# Shaping a nanobody against an acylphosphatase

A tryptophan, the only one in the target's sequence, sat in a loop beside a set of β-strands carrying both greasy and charged side chains. That surface was the site for a 121-residue nanobody. The target was an acylphosphatase from an unclassified Bacteroidales bacterium, possibly one domain of a longer protein.

Target sequence: MKENLEIIVSGRVQGVGYRYFAQLKASDHQISGFVRNLPSGEVMVVAEGEQPDLETFLDHLKNGPTRAVVSKVTVSRSPFTGNWTGFSVKY

Starting nanobody: EVQLVESGGGTVQPGGSLRLSCEVSGTIFKIYFAGWDRQAPGKQRELVATIIRRGSPRYADSVKGRFAISRDKDKNTVYLEMNNLKPEDTAVYYCDVILAPANKKRAPESWGQGTQVTVSS

In silico complex, binder last:
């Protein structure tokens, strides 16, 4: 079963390679969607894929790249949309 | 072709208020992500406000408490209420949207021309 996740990542997560880390992990786990910085210093991720793959991807986001310090991850779940092909970094 | 048109800028005194609008036309697809960028002369463009689908809007520290972003779901329109304006808010303001399901590789072909906000005594 496929699902849509809207994910907000808080902490020291901008300027540490987080968006490219997210893109790499999305590719590894067949996740479509996008990632972008928020003006608050948070990172937003929209992710779609199979539920097991999404859970693995989410675990990676909770860890982040070496230079990141992830303090909070908020997840909102909704039905799969099919809107995105691939996983892009938005600037 | 999707078009973004910003309006509502102008010249105001410090402490004044303005309401910016961004109309997204040329499509029936919903706005998925909405925000406002600004660029002052000689400065980098910065995202100052954004709406999240589930959760409260997010703001840059420099505008928090003074700016309020909103949208009209029925009209594909994004607003920025700007209060207690300061000289450092002087910039060209641009709307920043991601549309769904208009999930083309390319975002709207161009940014709008923006709307000038000038805060001076």
């Amino acid at each position: 079963m496929k699902e849509n996740l809207e994910i907000i990542v808080s902490g020291r997560v901008q300027g540490v390679g987080y968006r490219y880390f997210a893109q790499l992990k999305a590719s590894d786990h067949q996740i479509s969607g996008f990632v972008r910085n928020l003006p608050s210093g948070e990172v937003m991720v929209v992710a779609e894929g199979e539920q097991p793959d999404l859970e693995t991807f989410l675990d990676h986001l909770k860890n982040g790249p070496t230079r990141a310090v992830v303090s909070k991850v908020t997840v909102s779940r909704s039905p799969f949309t099919g809107n995105w092909t691939g996983f892009s970094v938005k600037y | 072709e999707v078009q973004l048109v910003e309006s509502g800028g102008g010249t105001v005194q410090p402490g004044g208020s303005l309401r910016l609008s961004c109309e997204v036309s040329g499509t029936i697809f919903k706005i998925y992500f909405a925000g406002w960028d600004r660029q002052a002369p000689g400065k980098q463009r910065e995202l100052v406000a954004t709406i999240i689908r589930r959760g409260s809007p997010r703001y840059a520290d420099s505008v928090k408490g003074r700016f309020a972003i909103s949208r009209d779901k029925d009209k594909n329109t994004v607003y920025l209420e700007m209060n207690n304006l300061k000289p450092e808010d002087t910039a060209v303001y641009y709307c920043d949207v991601i549309l769904a399901p208009a999930n083309k590789k390319r975002a709207p072909e161009s940014w709008g021309q923006g709307t000038q906000v000038t805060v001076s005594s």

All structures here were predicted, and effects on binding were judged from those models rather than measured. A script chose the substitutions, and each mutant was built from and compared with the reference, meaning the best design up to that point. Numbering runs sequentially along each chain and follows no antibody scheme.

## The target's sheet and its flanks

With Y59P in place, the target was predicted to be engaged far worse than by the starting design. The binder's Tyr59, in CDR2, had only grazed the target's Pro39 and Ser40, yet the mutant yielded no trustworthy model of the complex. Such light contact hardly explained the damage. Proline restricts the backbone and lacks an amide hydrogen, so it may have distorted the nanobody itself.

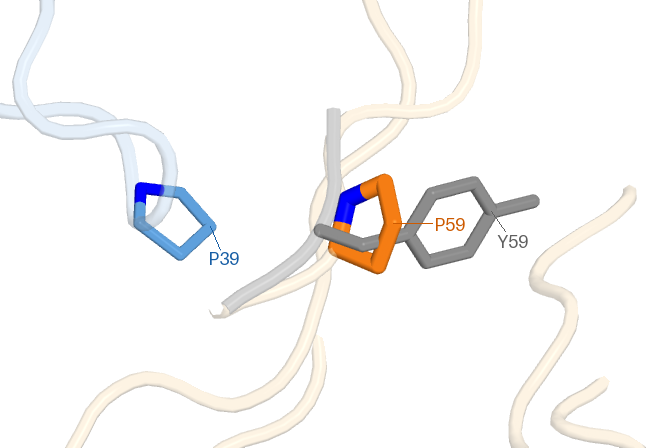
Y59P near the target's Pro39, with the old side chain in gray, the new one in orange and the target's residues in blue. The close-ups each come from a single predicted structure, whose polar contacts are dashed; the text follows the consensus of the predictions, so the two can differ.

The way I read the models, F33V was a gain for binding, and it became the reference. In CDR1, Phe33 had lain against the target's Arg36, Leu38 and Met44, whereas valine reached only Met44. Meanwhile, the binder's Leu47 picked up the target's Asn37, Thr50 picked up Leu38, and Ile52 picked up Met44. Removing the bulky ring probably let these neighbors settle closer.

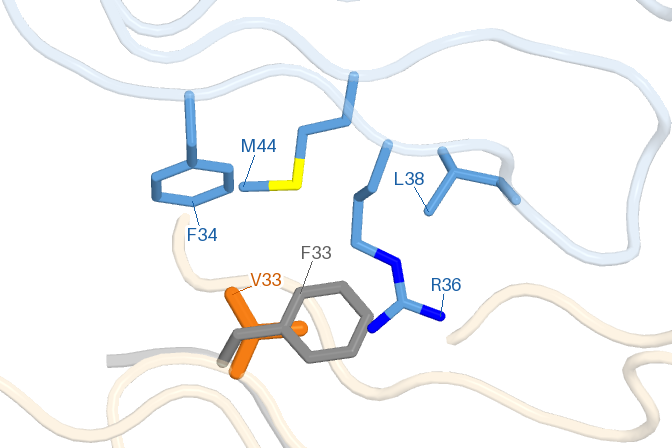
F33V with the target's Phe34, Arg36, Leu38 and Met44.

For the E109D mutant, the predicted strength of binding persisted, and the reference stayed. Glu109 in CDR3 had formed a salt bridge with the target's Lys90. Aspartate, with the same charge but one carbon less reach, made no lasting contact, so this ion pair seemed to contribute little.

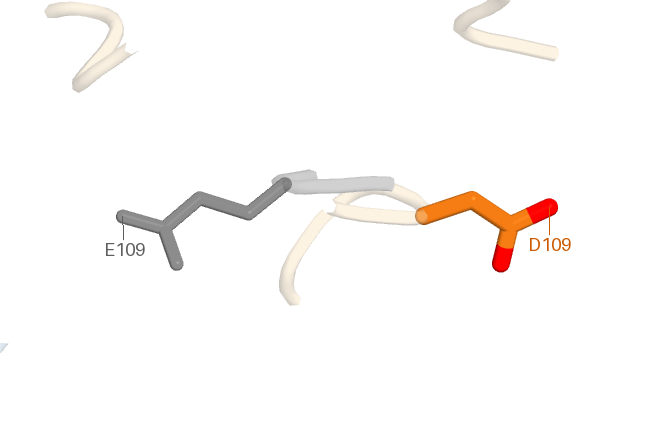
E109D, with the old binder laid onto the new pose and no target residue close enough to be drawn.

With Y32G in place, modelled engagement was far poorer than for the reference. Tyr32 in CDR1 had rested its ring against the target's Phe34 and Trp84, and with glycine the complex could not be placed reliably. Losing that aromatic cluster was the likely cause, although glycine may also have loosened the loop.

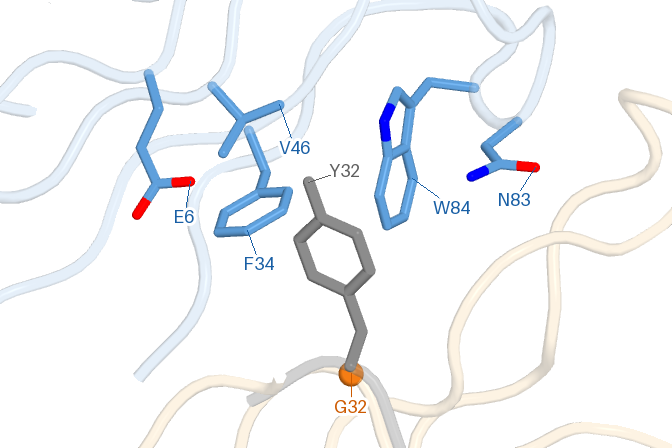
Y32G laid onto the earlier design's pose, with the target's Glu6, Phe34, Val46, Asn83 and Trp84.

## The charges at the target's Glu42 and Arg36

As I see it, R58Y was a large loss for predicted binding. Arg58 in CDR2 had run along the target's Pro39 and Ser40 and formed a salt bridge with Glu42. Tyrosine touched Leu38 and Pro39 but gave up Ser40 and the bridge, and the binder's Arg54 also lost its packing against the target's Glu6. A neutral ring was apparently a poor replacement for a long, positive side chain.

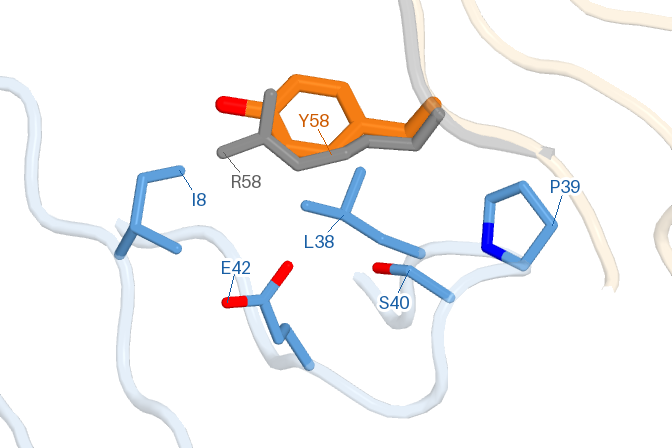
R58Y with the target's Leu38, Pro39, Ser40 and Glu42.

For the D96N mutant, computed binding held steady, leaving the reference unchanged. Asp96, at the base of CDR3, had made a salt bridge with the target's Arg36. Asparagine, similar in shape but uncharged, accepted a hydrogen bond from the same arginine. A polar partner seemed to be enough here.

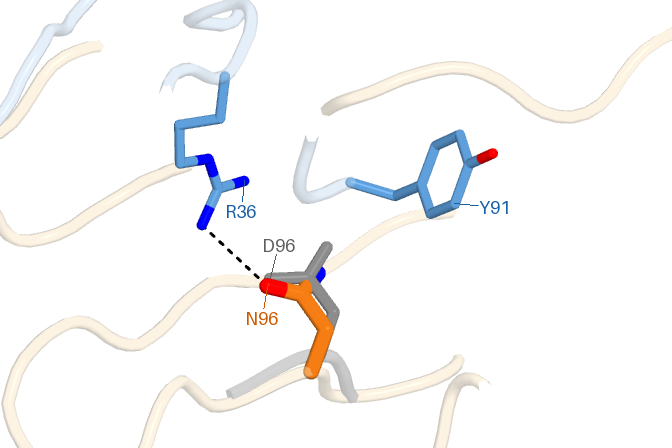
D96N with the target's Arg36 and Tyr91.

With R58T in place, the target was expected to be held far less well than by the reference. The short threonine kept contact with the target's Pro39 alone. A large side chain and a small one had now both given up Ser40 and the Glu42 salt bridge with similar results, which suggested that arginine's charge and reach mattered more than bulk.

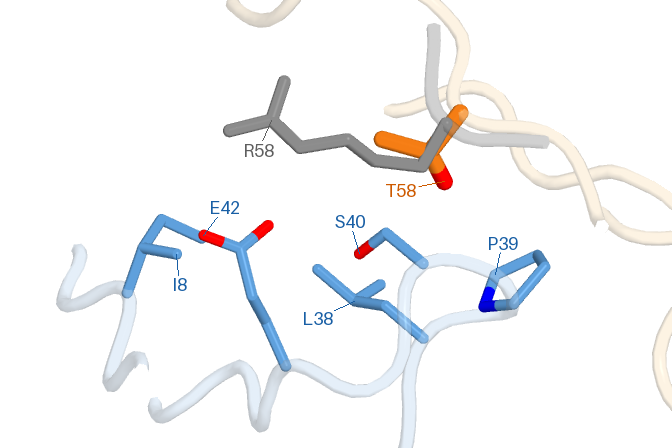
R58T with the target's Leu38, Pro39, Ser40 and Glu42.

## CDR3 and the loop around the target's Trp84

To my eye, P101A was a non-event for modelled binding, and it was not carried forward. Alanine touched the target's Asn83 as proline had. The binder's Ala100 slipped off the target's Trp84, and Ala102 lost its backbone hydrogen bond to Asn83, both at no evident cost.

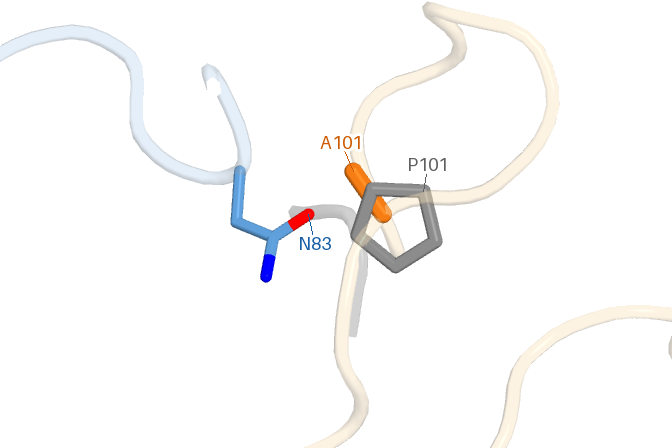
P101A beside the target's Asn83.

For the I98W mutant, the predicted strength of binding shrank sharply. The binder's Ile98 had nestled against the target's Phe34, Trp84 and Lys90. Tryptophan kept Lys90 but traded the aromatic pair for Arg36, perhaps because it was too big for the space. The Ala100 and Ala102 contacts vanished again, but P101A had shed those harmlessly, so the lost hydrophobic fit at position 98 was the likelier cause.

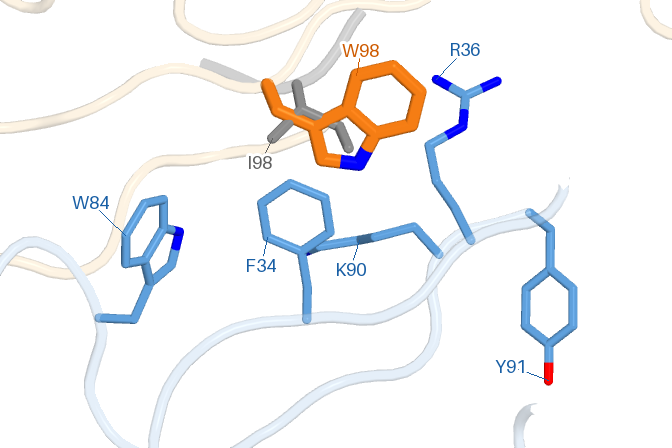
I98W with the target's Phe34, Arg36, Trp84, Lys90 and Tyr91.

With N103Y in place, the target was engaged about as well as before in the prediction, and the reference stood. The binder's Asn103 had only brushed the target's Asn83 and Thr85. Tyrosine leaned more firmly on Thr85, but extra contact at this rim seemed to be worth little.

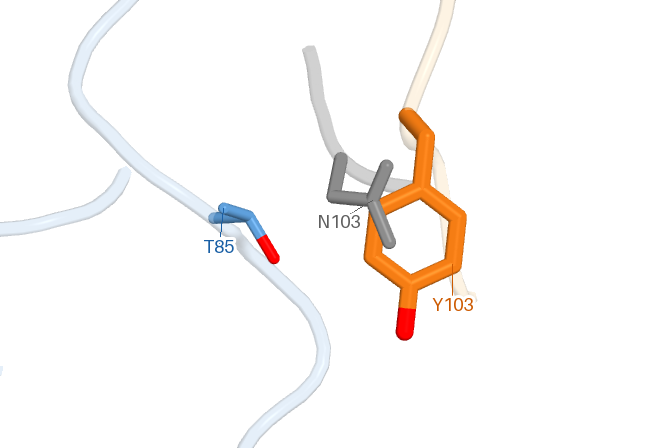
N103Y beside the target's Thr85.

## The strands bearing the target's Glu6 and Ser76

On my reading, G55F was a gain for predicted binding, and it joined F33V in the reference. Gly55 in CDR2 had made no sustained contact. Phenylalanine spread across the target's Glu6, Ile8, Thr74 and Ser76, while the binder's Arg58 added a contact with Leu38. A flat ring can cover the carbon atoms of polar and greasy side chains alike, which probably suited this mixed patch.

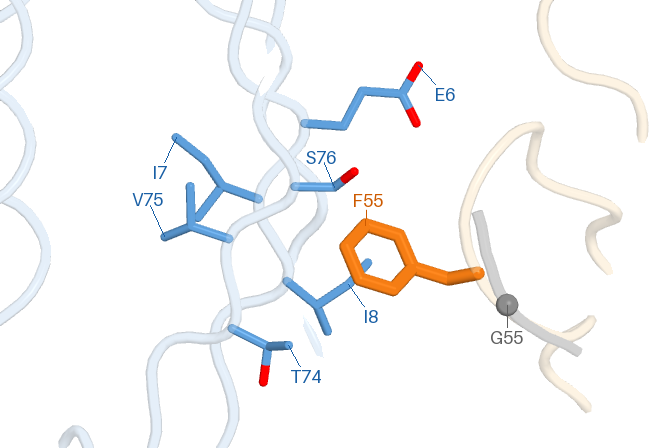
G55F with the target's Glu6, Ile8, Thr74, Val75 and Ser76.

For the F55L mutant, computed binding fell steeply. Of the target residues under the ring, leucine retained only Ile8. The binder's Arg54 also lost its backbone hydrogen bond to the target's Glu6 and its packing against Ser76, and a new contact between the binder's Tyr32 and the target's Val46 did not compensate. Being hydrophobic was apparently not sufficient at position 55.

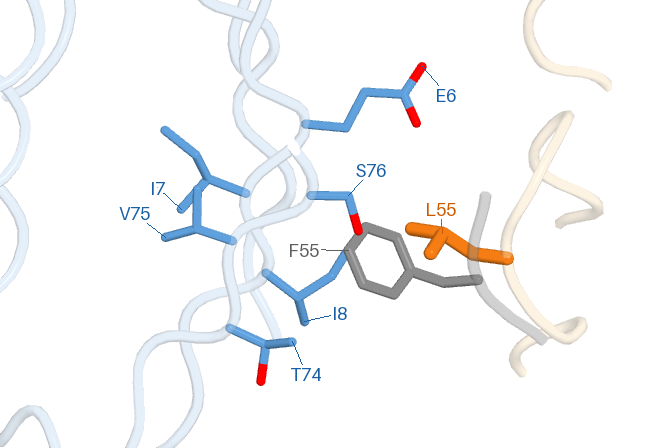
F55L with the target's Glu6, Ile8, Thr74, Val75 and Ser76.

## Across the CDR loops

With Y32M/Y59W in place, predicted engagement was worse than for the reference. The binder's Tyr32 had been hydrogen-bonding to the target's Glu6 as well as touching Phe34 and Trp84, and methionine kept only Trp84. The binder's Trp59 skimmed the target's Pro39 and Ser40, much as tyrosine had. The contacts pointed toward position 32, in line with Y32G, but neither substitution was tested alone.

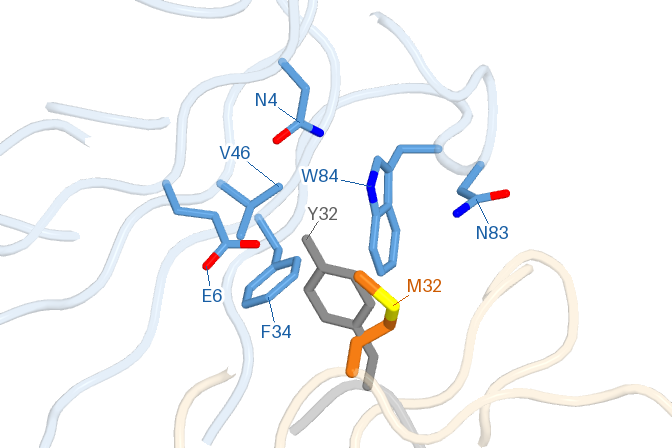
The Y32M substitution with the target's Glu6, Phe34, Val46 and Trp84.

I would call R54S/A102Y a non-event for computed binding, and neither substitution was kept from this mutant. The binder's Ser54 gave up arginine's hydrogen bonds to the target's Asn4 and Ser78, kept the backbone bond to Glu6, and made new hydrogen bonds to Glu6 and Ser76. In CDR3, Tyr102 preserved alanine's backbone bond to the target's Asn83 and its contact with Trp84. It looked like an even trade, though opposing effects could have cancelled.

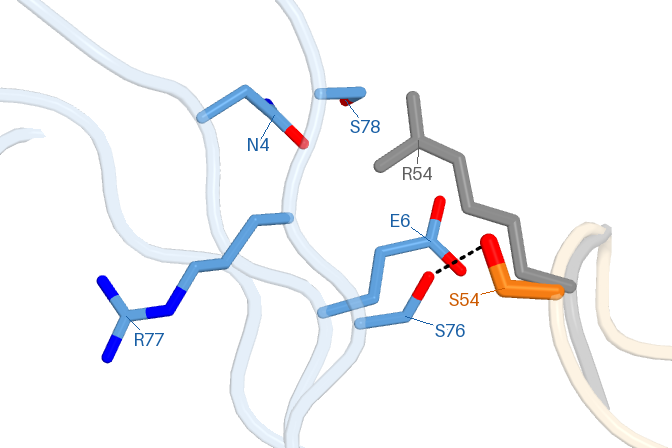
The R54S substitution with the target's Asn4, Glu6, Ser76 and Ser78.

For the A100Y/P108W mutant, the expected strength of binding declined. In CDR3, Tyr100 gained a hydrogen bond to the target's Asn83 but lost alanine's contact with Trp84. Trp108 just reached the target's Lys90, where proline had made no steady contact. The binder's Pro101 and Ala102 let go of Asn83, and Arg58 let go of Leu38, while Tyr32 gained packing with the target's Val46 and Glu109 with Lys90. The added bulk may have displaced CDR3, but the two substitutions could not be separated.

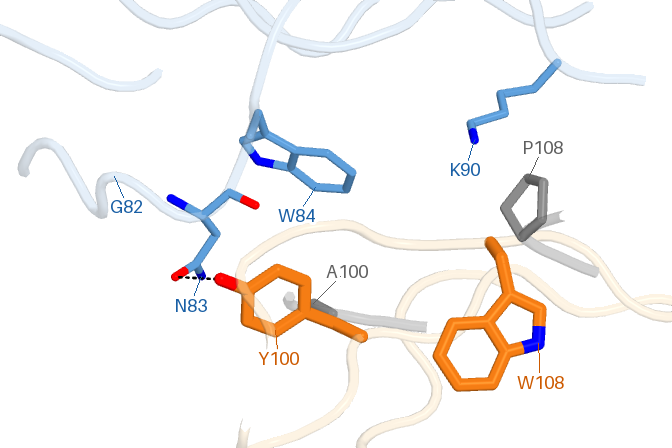
A100Y/P108W with the target's Gly82, Asn83, Trp84 and Lys90.

## CDR2 against the target's strands

With I52L/R54S in place, the target was predicted to be engaged better, and the pair entered the reference. The binder's Leu52 kept the target's Met44 but released Leu38, as did Arg58. Ser54 again hydrogen-bonded to the target's Glu6 and Ser76, and the binder's Arg53 gained a backbone hydrogen bond to Glu6. The binder's Tyr32 exchanged its bond to Glu6 for contact with the target's Val46. CDR2 may have seated more snugly along the strand. Because R54S had been neutral alongside A102Y, it was tempting to credit I52L, but no mutant isolated it.

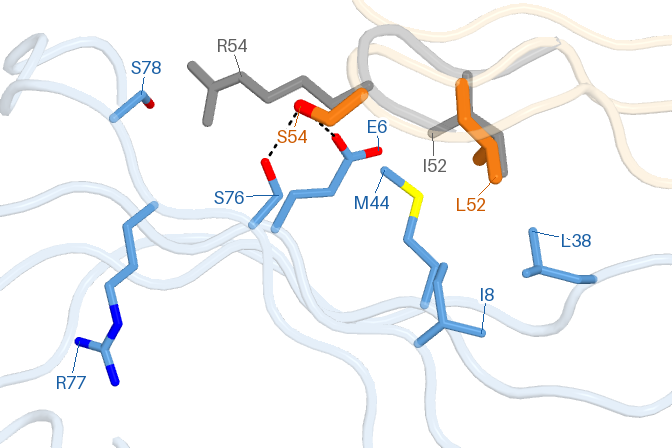
I52L/R54S with the target's Glu6, Leu38, Met44, Ser76 and Ser78.

The way I see it, F55L on this new background was a loss for modelled binding, though a milder one than before. The binder's Phe55 had by now reached the target's Val75 too. Leucine touched Ile8, Thr74 and Ser76 and made a backbone hydrogen bond to Glu6, but no longer packed against Glu6 or Val75. Elsewhere, the binder's Leu52, Arg58 and Asn103 gained the target's Ile8, Leu38 and Trp84 respectively, while Ala102 lost Asn83 and Trp84. Leucine covered more of the patch this time, which may have softened the loss.

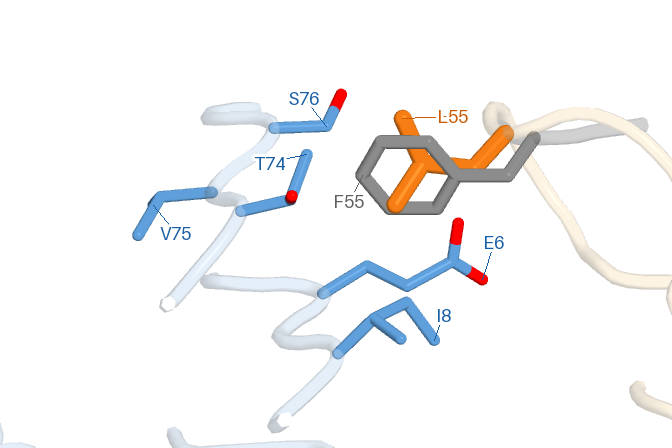
F55L on the I52L/R54S background, with the target's Glu6, Ile8, Thr74, Val75 and Ser76.

For the F55I mutant, predicted binding dropped a long way. Isoleucine reached the target's Glu6, Ile8 and Ser76 but missed Thr74 and Val75. The binder's Ser54 lost its hydrogen bond to Ser76, although Arg58 regained the target's Leu38. Like leucine, this branched side chain seemed unable to match the breadth of a flat ring.

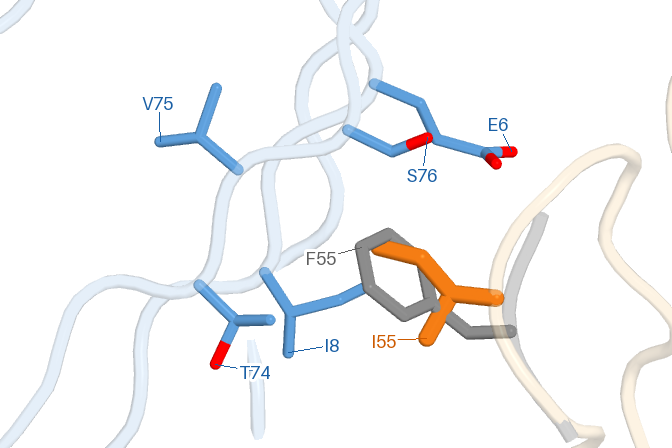
F55I with the target's Glu6, Ile8, Thr74, Val75 and Ser76.

## What this target wants from a binder

The best design carried F33V/I52L/R54S/G55F. It was predicted to bind far better than the starting nanobody, and its interface was modelled with confidence.

Final nanobody: EVQLVESGGGTVQPGGSLRLSCEVSGTIFKIYVAGWDRQAPGKQRELVATILRSFSPRYADSVKGRFAISRDKDKNTVYLEMNNLKPEDTAVYYCDVILAPANKKRAPESWGQGTQVTVSS

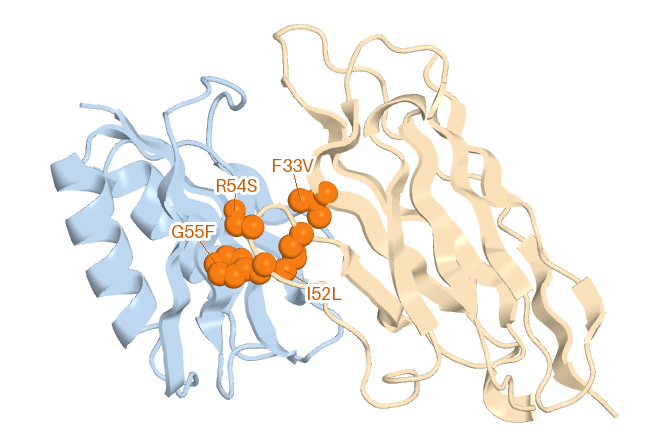
The whole final complex, with the target in pale blue, the binder in pale orange and the side chains that differ from the start as orange spheres.

The predictions favored a binder anchored in three areas. The target's Phe34 and Trp84 were best met by tyrosine at binder position 32 and a compact hydrophobic isoleucine at 98. The patch around the target's Glu6, Ile8, Thr74 and Ser76 favored a phenylalanine ring at 55. The target's Pro39, Ser40 and Glu42 favored a long, positive arginine at 58.

Between these anchors, the models preferred valine to phenylalanine at binder position 33, over the target's Met44. They also preferred Leu52 and Ser54 as a pair, with the CDR2 backbone hydrogen-bonded to the target's Glu6. Binder positions 96, 101, 103 and 109 each tolerated the replacement tried, so the salt bridges to the target's Arg36 and Lys90 appeared less important than the one to Glu42.

The predictions argued against glycine at binder position 32, leucine or isoleucine at 55, a neutral side chain at 58, proline at 59, tryptophan at 98, and added bulk at 100 and 108 together.